Interviewer: The site on this acylphosphatase from Leptospiraceae mixes oily side chains with glycines and charged residues, so a binder has to displace water without leaving polar groups unpartnered. We start from a nanobody, with residues numbered sequentially along each chain, not by an antibody scheme.

The target is: MDSASPQISSLRIVVHGRVQGVGFRQFTAGKARQYRIRGQVRNMPDGTVECIALADEATMKRFLADLQKGPLFSRVDRVITEKIQATEVPDFRIVY

The starting nanobody is: QVQLQESGGGLVQAGGSLRLSCAASGTSFGILLMGWYRQAPGKERELVAGITLGGIPHYADSVKSRFTISRDNAKNTVYLQMNSLKPEDTAVYYCAALLLSDLDRVYWGQGTQVTVSS

Predicted complex (target, then binder):
């Protein structure tokens, strides 16, 4: 059971590939709400999608697996993660 | 619940054109993505073209500049204009849709055959 410790961690997640303009942010927000993950997602000027996510380890693992697959029409080449200290937020939002 | 109805396939000589249509019914919810995949005999299904709710198109490299995808939101219909067709474009073309209400499920049409003779 990988949920034995409900410690919340914060990740900065950067998704590379054909990931902008393919509904990736909406897909990410939908998955985050499904899992009750707090944070944000936005398009970056370099063509990547950045997601800040606050979740326990088991939930984060499932979320990352979904982002690796991506929505219909996307091509995910790489998913880079970094542990961060993020300001707590009450929900998950798409930032423009 | 959601049904996708393709039309416009057929037999055409190389260099010719076809226009595929896909009409979506049975949904009162936003369709995040609609588009086309194709599958030739013995090959994996591959993306041809897709279009977001906001009208942003995407194309596979092999069809870029020859194919144009468009969307009529009033009719819940997506169109694929295929010009300068080549024998390698021969495949069954499938309409696909992803709904905002169900991001784990891709809805597929039954497919329409496109055959390009040399």
């Amino acid at each position: 059971m990988d949920s034995a410790s409900p410690q919340i961690s914060s990740l900065r997640i950067v998704v590379h590939g054909r990931v902008q303009g393919v509904g990736f942010r909406q897909f990410t927000a939908g998955k985050a709400r499904q899992y009750r993950i707090r944070g944000q997602v936005r398009n970056m000027p370099d063509g990547t999608v950045e997601c800040i996510a606050l979740a326990d380890e088991a939930t984060m693992k499932r979320f990352l697996a979904d982002l690796q697959k991506g929505p219909l029409f996307s091509r995910v080449d790489r998913v880079i993660t970094e542990k961060i200290q993020a300001t707590e937020v009450p929900d998950f939002r798409i930032v423009y | 619940q959601v049904q996708l109805q393709e039309s416009g396939g057929g037999l055409v000589q190389a260099g010719g054109s076809l226009r595929l249509s896909c009409a979506a019914s049975g949904t009162s919810f936003g369709i995040l993505l609609m588009g086309w995949y194709r599958q030739a005999p013995g090959k994996e299904r591959e993306l041809v073209a897709g279009i977001t709710l906001g009208g942003i198109p995407h194309y596979a490299d092999s069809v870029k500049s020859r194919f144009t995808i468009s969307r009529d939101n009033a009719k819940n219909t997506v169109y694929l204009q295929m010009n300068s067709l080549k024998p390698e474009d021969t495949a069954v073309y499938y309409c696909a849709a992803l709904l905002l209400s169900d991001l784990d499920r891709v809805y597929w049409g039954q497919g329409t055959q496109v055959t390009v003779s040399s």

What kind of evidence do we have?

Designer: Every structure and outcome here is a computational prediction, and none comes from an assay.

Interviewer: The first substitution is L98Y, in the binder's CDR3. What does the leucine touch, and what happens?

Designer: The starting design has no reliable placement on the target, so its contacts are unknown. With tyrosine, predicted affinity is lower. This variant cannot be placed reliably either, so contacts offer no explanation.

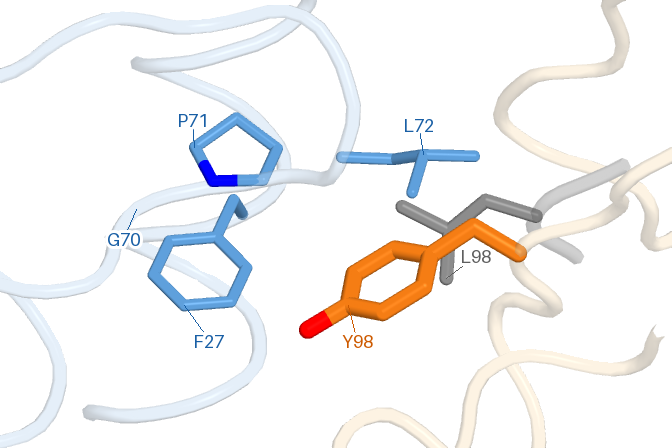
Binder L98Y is shown with target F27, G70, P71 and L72, with the old side chain gray, the new one orange and target residues blue. The close-ups each come from a single predicted structure, whose polar contacts are dashed; the text counts only contacts that most of the models share.

Interviewer: What about G35T, in CDR1?

Designer: The glycine's contacts are likewise unknown. The design underperforms in silico, still without a dependable pose to interpret. The starting sequence remains the baseline, meaning the best design so far, on which each new one is built.

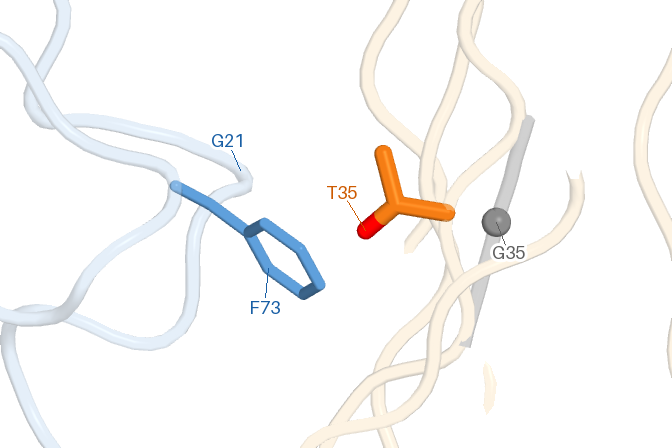
Binder G35T is shown with target G21 and F73, with the old binder laid onto the new pose.

Interviewer: And H58T, in CDR2?

Designer: The histidine has no assignable contacts either. Threonine is predicted to be beneficial and enters the baseline. The binder now has a credible pose, with T58 lightly touching target R18, G21 and V22. A short polar side chain may fit against that loop more easily than a histidine ring.

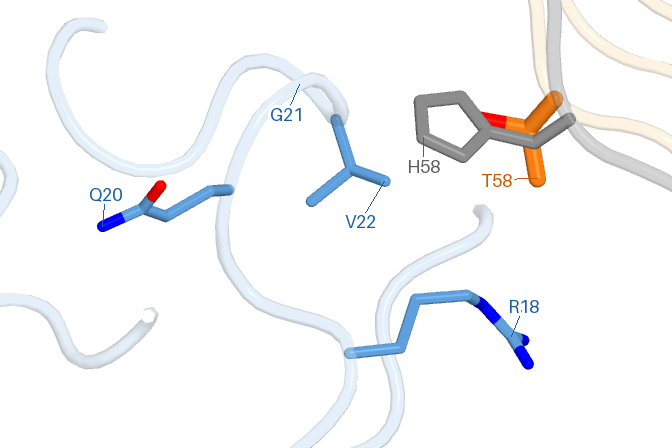
Binder H58T is shown with target R18, Q20, G21 and V22.

Interviewer: How do T52S in CDR2 and L98I fare together?

Designer: In the baseline, T52 rests on target V22, and L98 on target P71 and L72. Predicted affinity is much lower with the pair, and the pose becomes uncertain. Serine gives up a methyl group, while isoleucine moves the branch next to the backbone. Either could spoil the packing, and their effects cannot be separated.

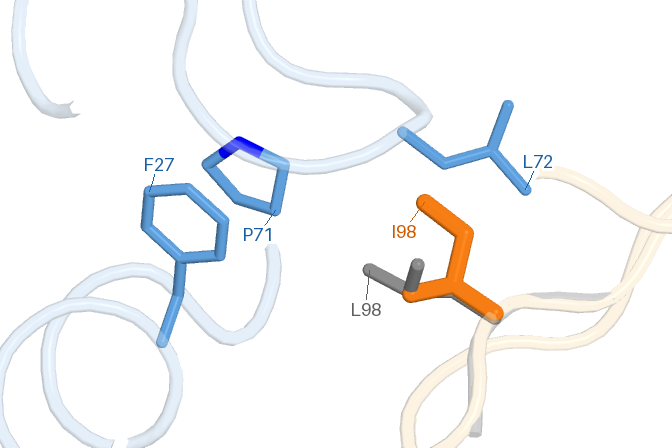
Binder L98I is shown with target F27, P71 and L72, with the variant laid onto the earlier design's pose.

Interviewer: What does D104N do in CDR3?

Designer: D104 forms a salt bridge with target K31, but also lies near the negative charge of target D66. Asparagine is predicted to be harmful, and the binder loses its clear placement. The amide keeps roughly the same shape without the charge, which suggests that attraction to the lysine outweighs repulsion from the aspartate.

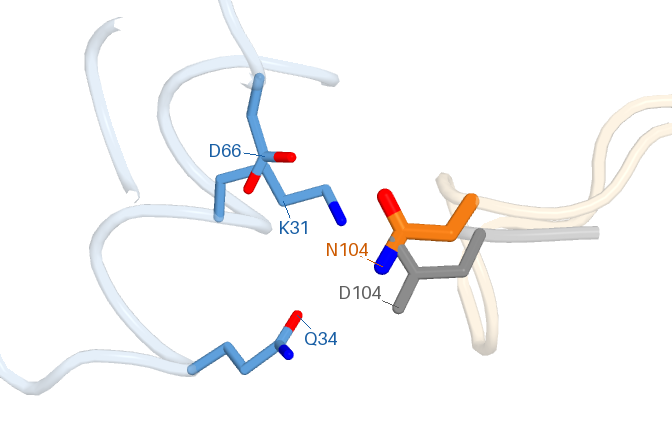
Binder D104N is shown with target K31, Q34 and D66, with the variant laid onto the earlier design's pose.

Interviewer: Back at position 98, what about L98M?

Designer: The leucine lies against target P71 and L72. Methionine outperforms it in silico and is carried forward. It touches the same residues, so the gain may come from a flexible, unbranched chain following that surface more closely.

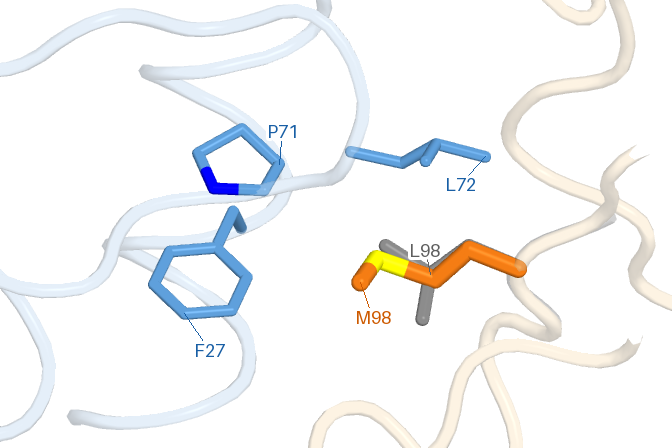
Binder L98M is shown with target F27, P71 and L72.

Interviewer: What happens with G50W, in CDR2?

Designer: G50 just grazes target F73. Tryptophan is predicted to be strongly deleterious, and no trustworthy pose remains. Lacking a side chain, glycine probably leaves room for the target's ring, and an indole would fill that space.

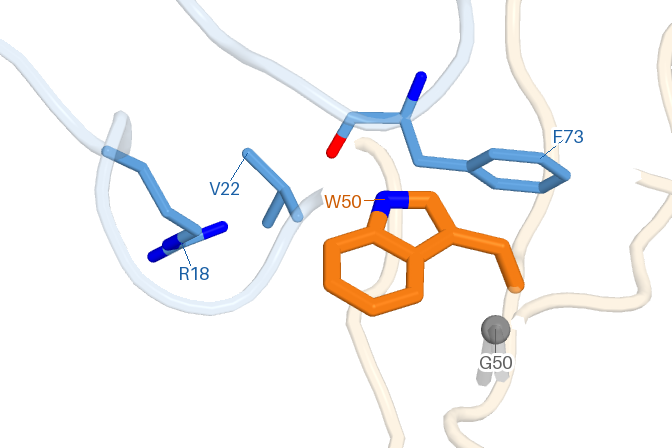
Binder G50W is shown with target R18, V22 and F73.

Interviewer: And M98V?

Designer: M98 sits against target P71 and L72. With valine, predicted affinity is far lower and the placement is unresolved. Valine is hydrophobic too, but may be too short to reach. It also branches at the beta carbon, like the isoleucine in the earlier pair, so that shape may be a poor fit here.

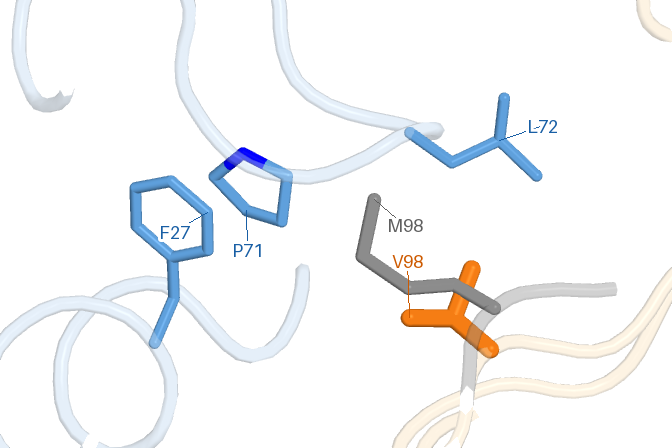
Binder M98V is shown with target F27, P71 and L72.

Interviewer: How does A97Y, next door in CDR3, compare with the baseline?

Designer: The alanine makes only marginal contact with target L72. The tyrosine design underperforms in silico. Its contact with L72 is just as faint, so the ring adds no evident packing, though the contacts do not explain the loss itself.

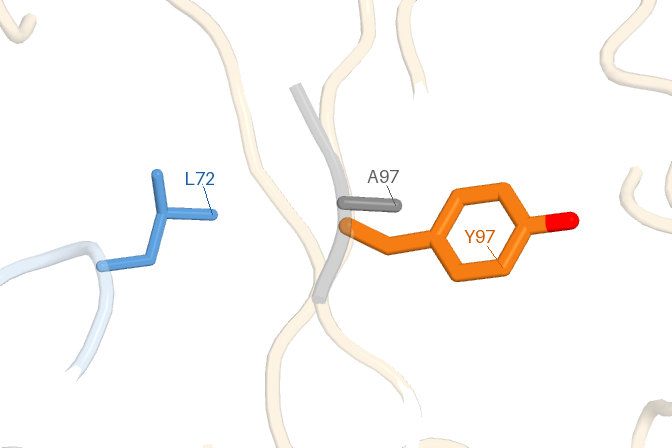
Binder A97Y is shown with target L72.

Interviewer: What about G35Y?

Designer: In the current baseline, G35 brushes target F73. Tyrosine is predicted to be very harmful, and the binder no longer settles into a reliable pose. Since threonine also lost ground here, a likely reading is that added bulk crowds the space that F73 occupies.

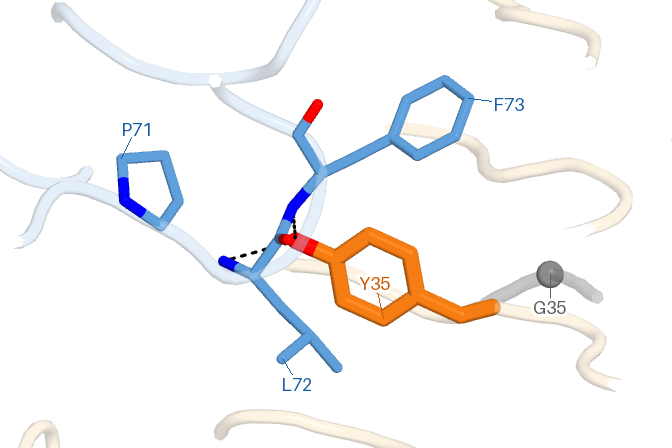
Binder G35Y is shown with target P71, L72 and F73.

Interviewer: And the neighboring CDR1 substitution, M34I?

Designer: M34 has only a glancing contact with target F73. Predicted affinity is higher with isoleucine, which joins the baseline. I34 still hardly meets F73, but binder M98 now also packs against target F27. The benefit may be indirect, with isoleucine adjusting how the nearby loops sit.

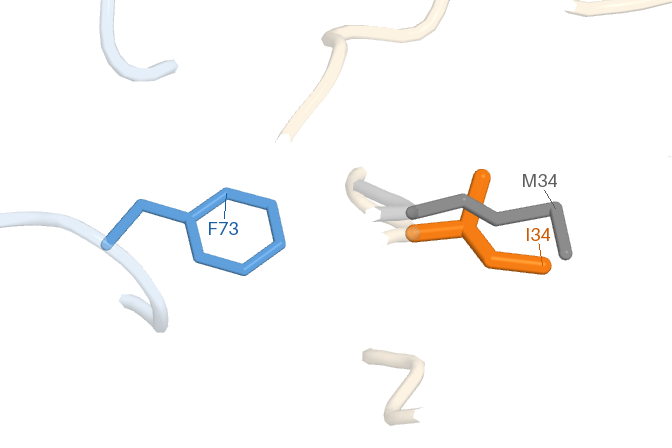
Binder M34I is shown with target F73.

Interviewer: What does L32G do in the same loop?

Designer: L32 leans on target Q26. The substitution is predicted to be deleterious. Glycine keeps no consistent contact with the target, and binder L33 loses its packing on target P71. Removing the side chain probably costs buried surface, and glycine's flexibility may loosen its neighbor too.

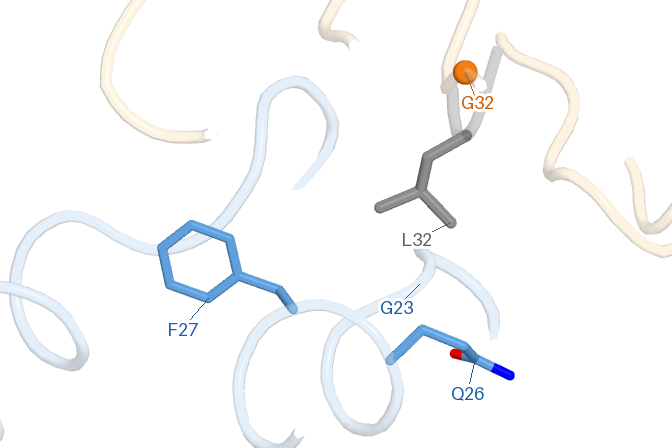
Binder L32G is shown with target G23, Q26 and F27.

Interviewer: What about I56V in CDR2 combined with A96Y in CDR3?

Designer: I56 lies against target G21, while A96 skims target L72 and F73. This design underperforms in silico by a wide margin and has no dependable pose. Valine may weaken the contact with G21, or tyrosine may crowd the hydrophobic patch, but neither substitution is tested alone.

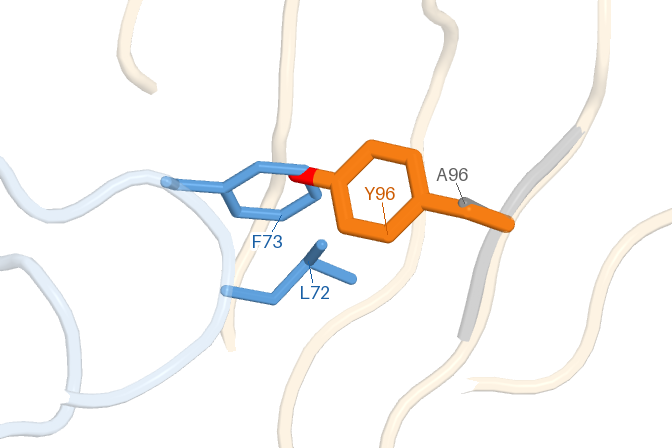
Binder A96Y is shown with target L72 and F73, with the variant laid onto the earlier design's pose.

Interviewer: And S28T together with L33I, both in CDR1?

Designer: S28 has no persistent target contact, while L33 packs against target P71, L72 and F73. The pair is predicted to be helpful, and both are kept. T28 also stays off the target. I33 retains L72 and F73 but trades P71 for target V22, and binder L32 gains contact with target G23. This repacking is a plausible cause, although a contribution from T28 cannot be excluded.

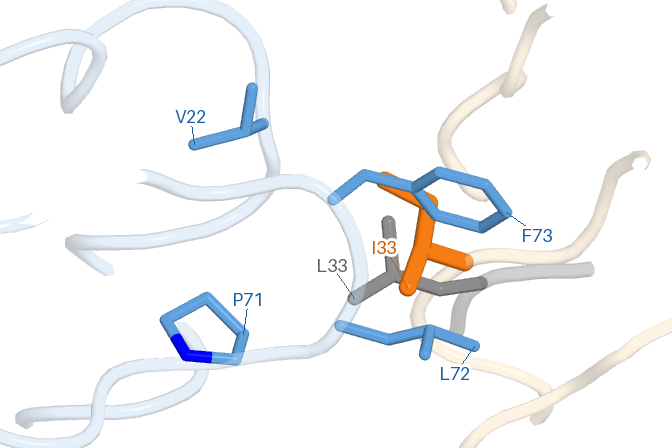
Binder L33I is shown with target V22, P71, L72 and F73.

Interviewer: How does L53R, in CDR2, fare?

Designer: L53 makes no lasting contact with the target. Arginine is predicted to be neutral, so the baseline keeps leucine. The arginine finds no steady partner either, which probably explains why such a large chemical change matters so little.

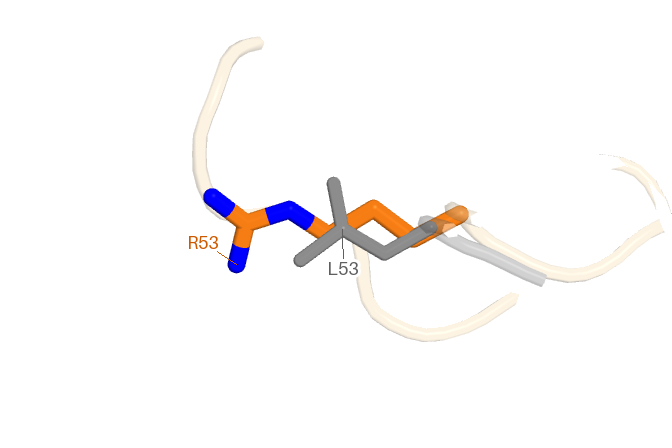
Binder L53R is shown, with no target residue close enough to be drawn.

Interviewer: What about G50T?

Designer: G50 still sits at the edge of contact with target F73. Threonine makes predicted affinity much lower and leaves the pose in doubt. Both a modest side chain and a large one are costly here, which suggests there is very little room beside F73.

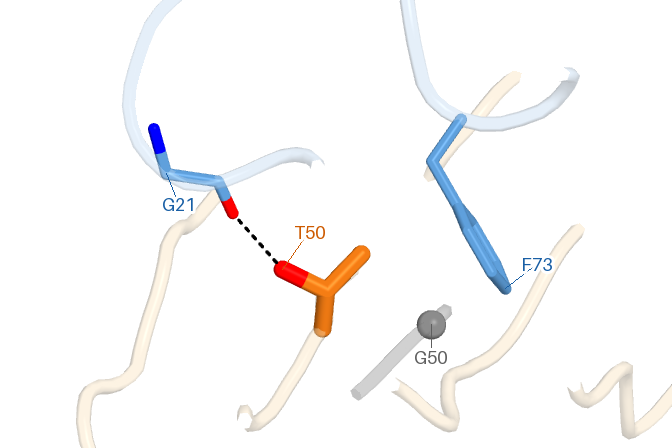
Binder G50T is shown with target G21 and F73.

Interviewer: Which design comes out best overall?

Designer: The one carrying S28T, L33I, M34I, H58T and L98M. Its predicted affinity is far higher than that of the starting nanobody, though confidence in the modelled interface is only moderate.

Its sequence is: QVQLQESGGGLVQAGGSLRLSCAASGTTFGILIIGWYRQAPGKERELVAGITLGGIPTYADSVKSRFTISRDNAKNTVYLQMNSLKPEDTAVYYCAAMLLSDLDRVYWGQGTQVTVSS

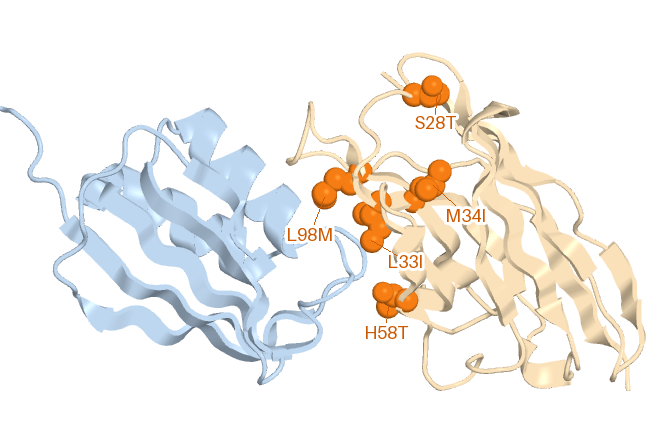
The whole final complex is shown with the target pale blue, the binder pale orange and the side chains that differ from the start as orange spheres.

Interviewer: So what does this target want from a binder?

Designer: The predictions favor a closely fitted hydrophobic surface around target P71, L72 and F73. Binder I33 spans target V22, L72 and F73, while M98 reaches target F27, P71 and L72, and flexible methionine is the preferred residue among those tried there. The binder's framework contributes Y37 against L72 and F73, and L47 against F73. Its CDR3 adds V106 on L72, and L103 on target F27, G30 and K31. Those framework and CDR3 roles rest on the modelled structure alone, since no substitution tests them.

Around that patch, the predictions favor leucine at binder position 32, against target G23, Q26 and F27. They also favor a small polar residue at 58, where threonine in the final model hydrogen bonds to the backbone of target G21 and packs against V22. Binder T52 and I56 cover the same target loop. A negative charge at binder 104 is preferred for pairing with target K31, despite target D66 nearby.

The models argue against adding side chains at binder G35 and G50, putting tyrosine at 97, putting tyrosine or valine at 98, and stripping away the side chain at 32 or the charge at 104. They also disfavor T52S with L98I, and I56V with A96Y, as pairs. Overall, they favor aliphatic side chains of suitable shape around the hydrophobic patch, with room left for target F73.